# Mutating a nanobody against an AraC effector-binding domain

The target is an AraC effector-binding domain-containing protein from Eubacteriales.

Target sequence: MWCTTYLKGIKELTATKKYDIQEKDLPEIPVYSIRKKIIEIPDELANLINTVFEEIISRGGNCSGSPILLYYKDVEFNTMEVDLEVALPVKDNALFNKVLPPVHAVSVIEHLDSNSNLEGAYTALYAWMKSNGYHPAYPIREIYSTDPQAISPEQLLVEIIIPLKREHD

Starting nanobody, numbered sequentially along the chain: QVQLAETGGGLVQPGGARTLSCAASESISDLNGMGWYRQAPGKPRELVAEIYKLGVLRYGDSLKGRFTISRDNAANTVNLQMNNLAPEDTALYYCNALLLLRVKFYEYWGQGTQVTVSS

Backbone model:
Amino acid sequence: MWCTTYLKGIKELTATKKYDIQEKDLPEIPVYSIRKKIIEIPDELANLINTVFEEIISRGGNCSGSPILLYYKDVEFNTMEVDLEVALPVKDNALFNKVLPPVHAVSVIEHLDSNSNLEGAYTALYAWMKSNGYHPAYPIREIYSTDPQAISPEQLLVEIIIPLKREHD
Amino acid sequence: QVQLAETGGGLVQPGGARTLSCAASESISDLNGMGWYRQAPGKPRELVAEIYKLGVLRYGDSLKGRFTISRDNAANTVNLQMNNLAPEDTALYYCNALLLLRVKFYEYWGQGTQVTVSS
């Protein structure tokens, strides 16, 4: 029953929504980051983001891009506790504490609003990887940006990026 | 959608003191940072002071010790205390604010208030 329900959900999602899945190479990114186990609710996420941001500010720096959320295992949609790393790109190399490596990855861009979740997008990415002979490598990245067609600031774009590892290499 | 209103500008004597206030349309406890910048004619806008939600403070390099930023949660204002003012402090002073919505920071600016230090 569980497997049948899950497979039915995948089939319905791929039949009713088409994801524009992109395979690409990404460059290294100098960041300042903090990794912490949190309950993934708005207040705890905001506090971790503010902590990373204010560390950069206290060191005399400025951020150069959107926050990057890093997940070191498959995203689970039925749990709230998460081992999360928040990374903010920095312009000055003297301010970074980590360099995100270059990766070969698969990605999709999803619209996020108050009623959205990412389960469908992740399901499509994992199905694509299985069909193409890949396993996920970690961390998985979520990069948030402004939706140019947004009518409110709560409407965002998220790019989900899963680094790829060959099954047979 | 954060609106900012500066008050407290005007003419002041050299060596004098002045407090600028910035009122926000949102509760300042919900904002992730607020600050003051200034721009003199023909010069770039420069940092005066910033105060962030978790308590970090930042001051412009040339202003350390004379200027103090603080929050007044009851009045819903961020205030800039300016002491020992000199003609070099003559500028248009802007309030700014930083708001985190979900995972993205948004920046907002006031219209500015003129401070003029005359001899």

All structures and mutation effects here come from computational assessment of the interface, not from experiments.

## Leu54 to Arg

Changing Leu54 to Arg in the nanobody's CDR2 loop gives a far poorer predicted binder. The leucine lies against Asn50, Thr51 and Glu54 on a target helix, and its backbone hydrogen bonds to that glutamate. The arginine variant cannot be placed reliably on the target, so the cause of the loss is unclear. The starting sequence remains the working design.

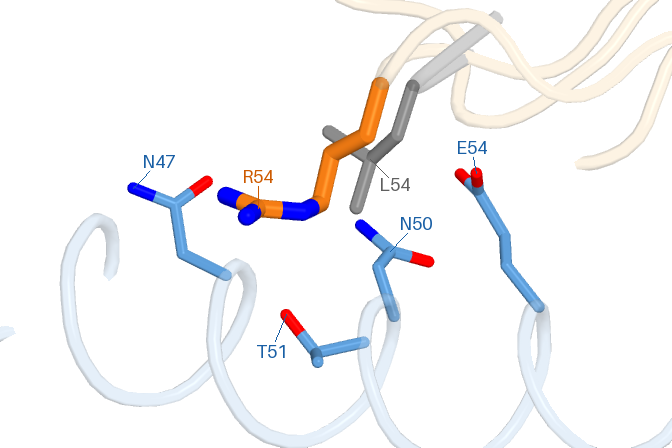
Leu54 to Arg, with the old side chain in gray, the new one in orange, and target residues Asn47, Asn50, Thr51 and Glu54 in blue. In every panel, a dashed line is a polar contact in that particular model; the text goes by what most predictions agree on, which may be fewer bonds.

## Phe105 to Leu

In CDR3, Phe105 to Leu is predicted to weaken binding greatly. Phenylalanine rests on a hydrophobic patch formed by the target's Ile49 and Phe53. The variant's position is uncertain, but leucine may be too small to replace the broad face of the ring. Phe105 stays.

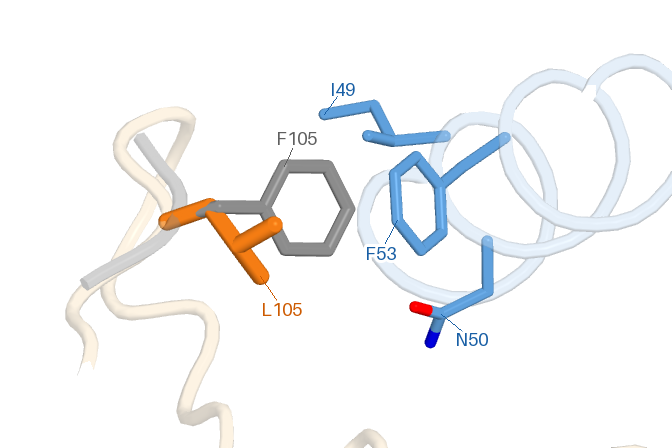
Phe105 to Leu beside the target's Ile49, Asn50 and Phe53.

## Lys104 to Thr

Lys104 to Thr, also in CDR3, leaves the prediction about level and is not kept. Lysine only grazes the target's Ser145 and Thr146. Threonine instead meets target Leu156, while the nanobody's Tyr106 gains contact with Thr146, but these additions bring no clear benefit.

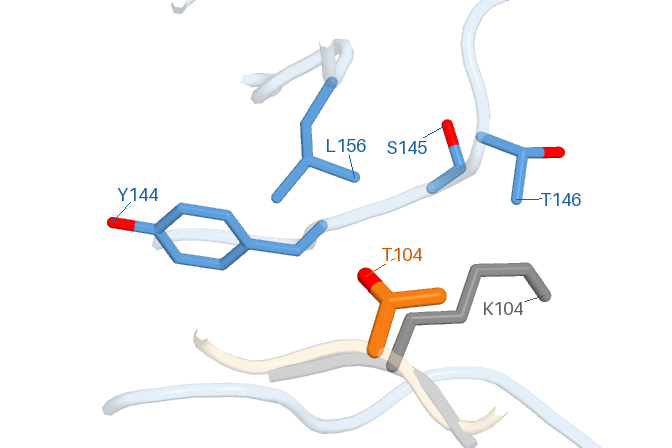
Lys104 to Thr with target residues Tyr144, Ser145, Thr146 and Leu156.

## Lys104 to Glu

Reversing the charge with Lys104 to Glu produces a large predicted loss, and the mutation is dropped. Lysine's light touch on target Ser145 and Thr146 gives way to a complex with no dependable arrangement. One possibility is that a carboxylate, which is costly to remove from water, fits poorly near the target's Tyr144 and Leu156.

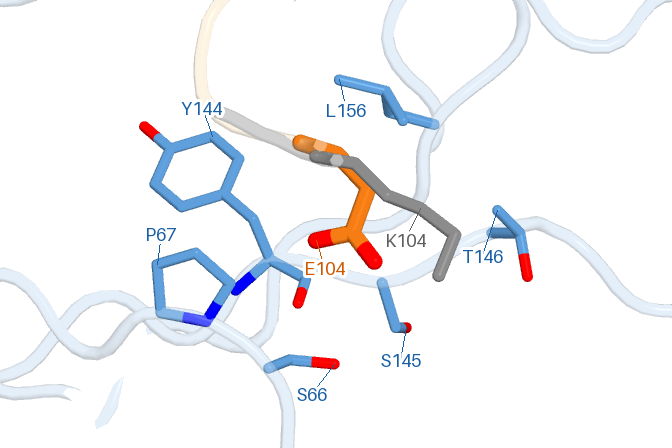
Lys104 to Glu among target residues including Pro67, Tyr144, Ser145, Thr146 and Leu156.

## Lys104 to Asn

The Lys104 to Asn variant comes out behind in the prediction and is set aside. Its placement is too uncertain to show what replaces lysine's marginal contacts. Asparagine is neutral but polar, which suggests that simply removing the positive charge does not help.

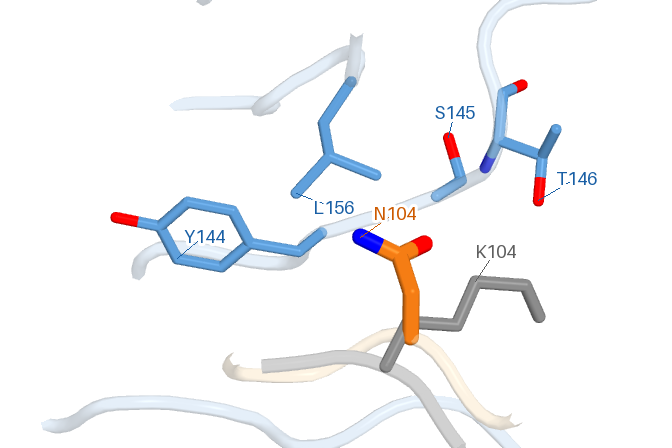
Lys104 to Asn, laid onto the working design's pose, near the target's Tyr144, Ser145, Thr146 and Leu156.

## Lys104 to Val

With Lys104 to Val, the nanobody is predicted to bind better. Where lysine skimmed the surface, valine nestles against the target's Tyr144, Ser145 and Leu156. The nanobody's Tyr106 also reaches target Thr146, although its Arg102 loses a hydrogen bond to the backbone of target Asp113.

Threonine makes a useful comparison. It has nearly the same shape and also brings in Tyr106, but carries a hydroxyl where valine has a methyl group. The benefit therefore probably comes from a compact, fully nonpolar side chain fitting these target strands. Val104 joins the working design.

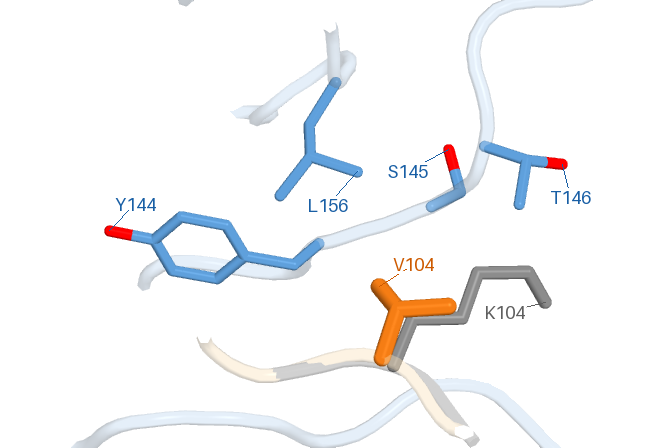
Lys104 to Val beside the target's Tyr144, Ser145, Thr146 and Leu156.

## Leu100 to Ile

Leu100 to Ile in CDR3 falls far behind the working design in the prediction. Leucine sits against Ala46 and Ile49 of the target helix, whereas the variant has no trustworthy docked position. The two side chains are isomers, so shape is the likely problem: isoleucine branches closer to the backbone. Leucine is retained.

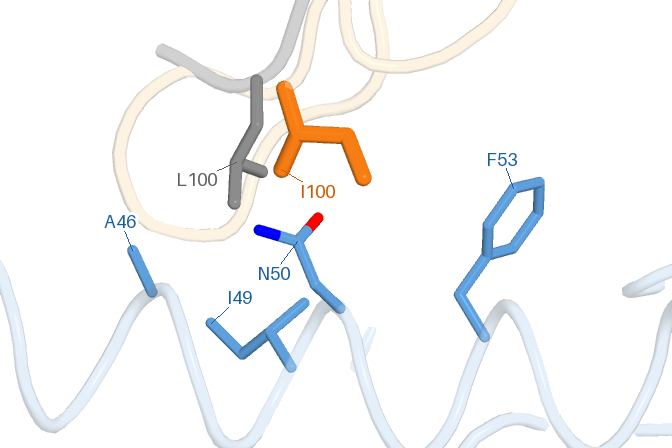
Leu100 to Ile with target residues Ala46, Ile49, Asn50 and Phe53.

## Gly55 to Asn

Predicted binding hardly changes with Gly55 to Asn in CDR2. Glycine's backbone hydrogen bonds to target Glu54, which asparagine only brushes. The nanobody's Val56 also loses its backbone bond to Glu54, and its Leu54 loses contact with target Asn50. Meanwhile, nanobody Arg102 regains its bond to target Asp113, perhaps offsetting those losses. Gly55 stays.

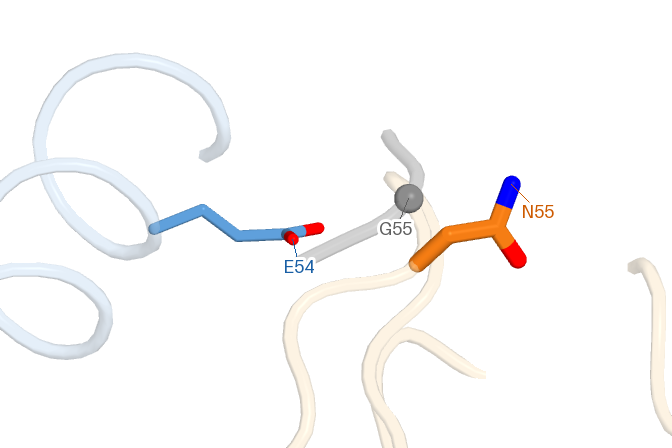
Gly55 to Asn next to the target's Glu54.

## Val103 to Ile

Val103 to Ile in CDR3 is predicted to bind about as well as the working design. Both side chains touch the target's Ile49 and Tyr144, and isoleucine exchanges target Leu45 for Leu69. This looks like an even trade of hydrophobic partners, and valine is kept.

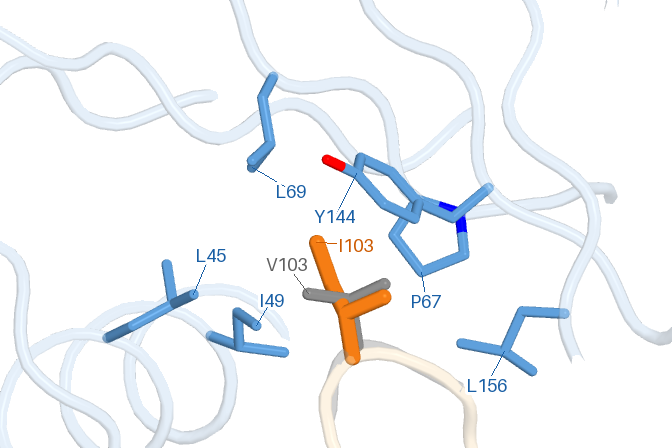
Val103 to Ile among target residues including Leu45, Ile49, Leu69 and Tyr144.

## Leu54 to Arg, with Val104 present

Made in the design carrying Val104, Leu54 to Arg is a predicted gain. Arginine preserves the packing and backbone hydrogen bond with target Glu54, and replaces leucine's packing against Asn50 and Thr51 with a hydrogen bond to Thr51. A long hydrogen bond donor plausibly suits this polar stretch of helix, even though the nanobody's Tyr52 and Val56 lose their contacts with Glu54.

The same mutation brings a large predicted loss in the starting sequence, and the backgrounds differ only at position 104. Perhaps a better seated CDR3 lets CDR2 adjust without unsettling the complex. Arg54 is carried forward.

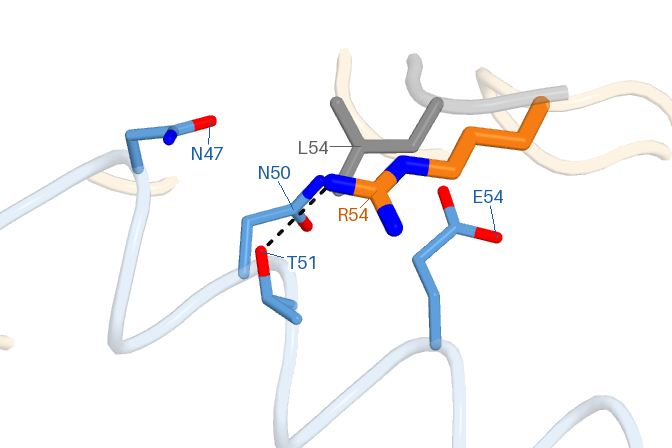
Leu54 to Arg in the Val104 design, with the target's Asn47, Asn50, Thr51 and Glu54.

## Tyr52 to Asp

The CDR2 mutation Tyr52 to Asp makes a much poorer predicted binder and is discarded. Tyrosine leans on the target's Phe53 and Ile57. No reliable complex emerges for aspartate, but a negative charge would probably be unwelcome beside those hydrophobic residues and the target's acidic Glu54.

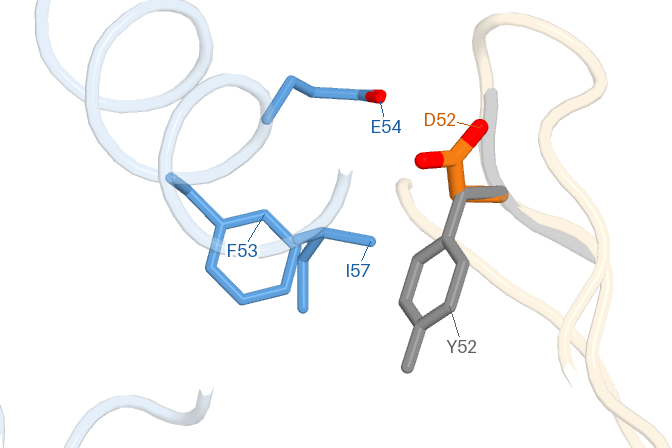
Tyr52 to Asp, laid onto the working design's pose, near the target's Phe53, Glu54 and Ile57.

## Tyr52 to Thr

Tyr52 to Thr comes out ahead in the prediction. Threonine gives up target Phe53 but still touches Ile57, and it both packs against and hydrogen bonds to Glu54. The nanobody's Arg54 also gains a hydrogen bond to target Asn47. With a hydroxyl, a methyl group and no charge, threonine seems well matched to a spot where acidic and hydrophobic surfaces meet. The working design now carries Thr52, Arg54 and Val104.

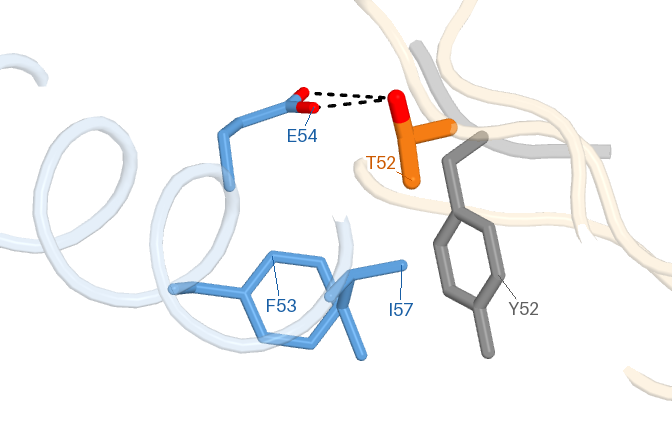
Tyr52 to Thr with target residues Phe53, Glu54 and Ile57.

## Arg54 to Leu

Reverting Arg54 to Leu is predicted to weaken binding. Leucine holds on to target Glu54, but its side chain cannot make arginine's hydrogen bonds to Asn47 and Thr51, a likely reason for the loss. Elsewhere, nanobody Leu101 leaves target Pro153, while nanobody Thr52 and Trp109 pick up the target's Trp2 and Met1, respectively. Arg54 stays.

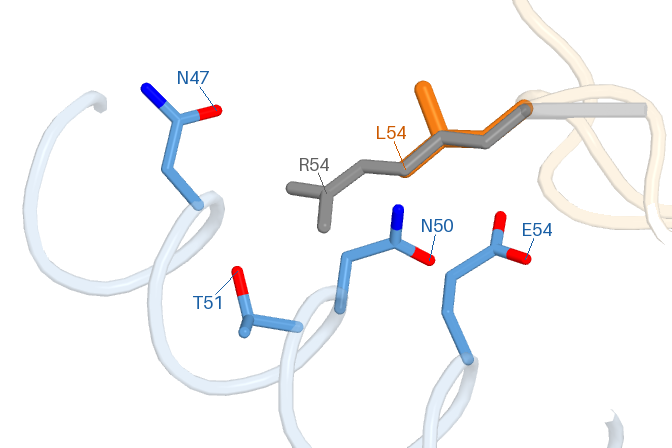
Arg54 to Leu beside the target's Asn47, Asn50, Thr51 and Glu54.

## Tyr106 to Gln

Tyr106 to Gln in CDR3 is essentially neutral in the prediction and is not adopted. The ring lies against target Thr146, which glutamine scarcely reaches. That contact appears to contribute little, supporting the idea that Val104 helps mainly through its own packing.

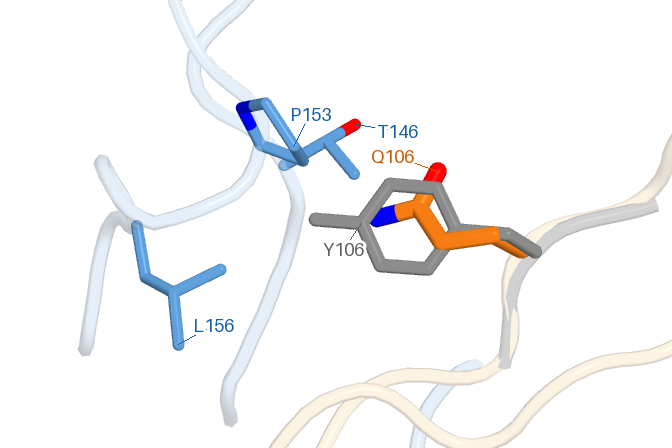
Tyr106 to Gln with target residues Thr146, Pro153 and Leu156.

## Phe105 to Val

A large predicted loss follows from Phe105 to Val. In the working design, the ring spans the target's Ile49, Phe53, Pro67 and Leu88. The valine variant, like the leucine one, cannot be positioned with confidence, suggesting that a smaller hydrophobic side chain does not fill this site. Phenylalanine remains.

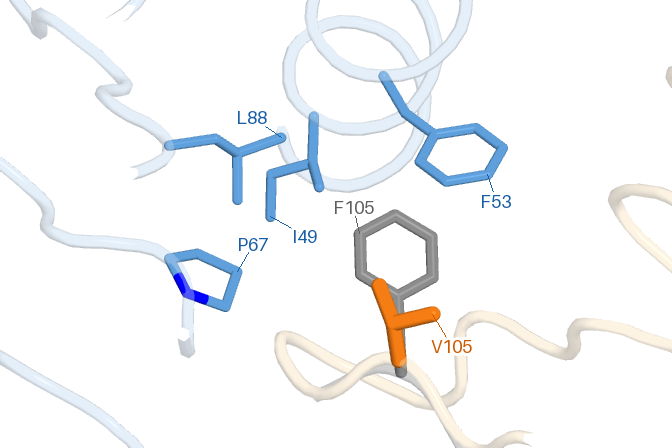
Phe105 to Val among the target's Ile49, Phe53, Pro67 and Leu88.

## Arg54 to His

Arg54 to His roughly ties with the working design in the prediction. Histidine trades arginine's hydrogen bonds to target Asn47 and Thr51 for bonds to Asn50 and Glu54, while keeping the backbone bond and packing at Glu54. Hydrogen bonding to this helix may matter more than the exact partners. Arginine is retained.

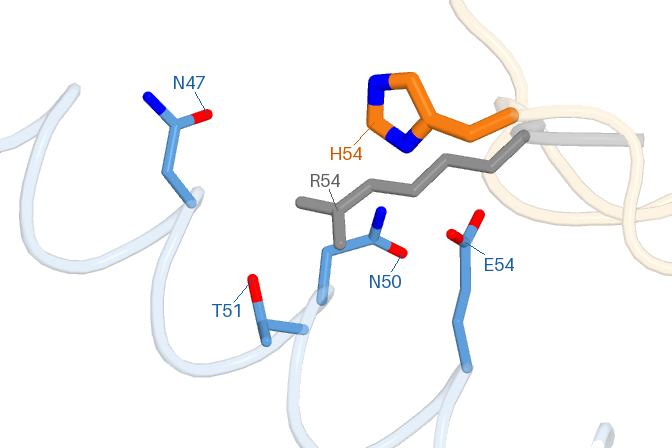
Arg54 to His with target residues Asn47, Asn50, Thr51 and Glu54.

## Phe105 to Tyr

The Phe105 to Tyr variant is predicted to bind worse and is not kept. Tyrosine still covers the target's Ile49 and Phe53 and adds a hydrogen bond to Asn50, but loses Pro67 and Leu88. Accommodating the hydroxyl may draw the ring away from part of its hydrophobic site, at a cost the new bond does not repay.

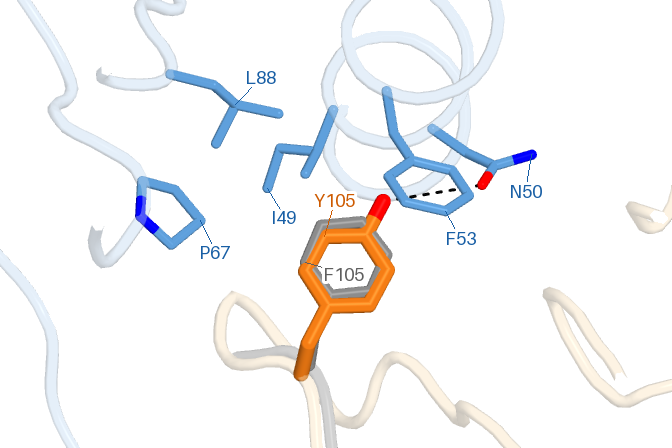
Phe105 to Tyr beside the target's Ile49, Asn50, Phe53, Pro67 and Leu88.

## The final design: Tyr52 to Thr, Leu54 to Arg and Lys104 to Val

The best design overall combines these three mutations. It is a far better predicted binder than the starting nanobody, and its interface is modelled with confidence.

Final sequence: QVQLAETGGGLVQPGGARTLSCAASESISDLNGMGWYRQAPGKPRELVAEITKRGVLRYGDSLKGRFTISRDNAANTVNLQMNNLAPEDTALYYCNALLLLRVVFYEYWGQGTQVTVSS

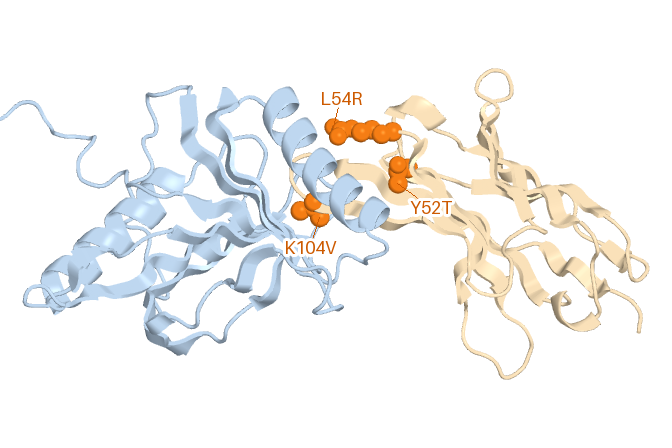
The final complex, with the target in pale blue, the nanobody in pale orange, and the side chains of Thr52, Arg54 and Val104 as orange spheres.

## What this target wants from a binder

The predictions favor a hydrophobic CDR3 with closely fitted shapes. Phenylalanine at nanobody position 105 covers the target's Ile49, Phe53, Pro67 and Leu88, and leucine at 100 meets target Ala46 and Ile49. Position 103 accepts valine or isoleucine, while 104 does best with compact, nonpolar valine against target Tyr144, Ser145 and Leu156. The ring at 106 appears dispensable.

In CDR2, they favor hydrogen bond donors facing the target helix around Glu54. Small, neutral threonine suits nanobody position 52. At 54, arginine and histidine do about equally well once Thr52 and Val104 are present.

The changes to avoid, according to the predictions, are smaller side chains or an added hydroxyl at 105, isoleucine at 100, aspartate at 52, and glutamate or asparagine at 104. Context matters too: Arg54 is strongly disfavored alongside the original Lys104, but favored once valine takes that place.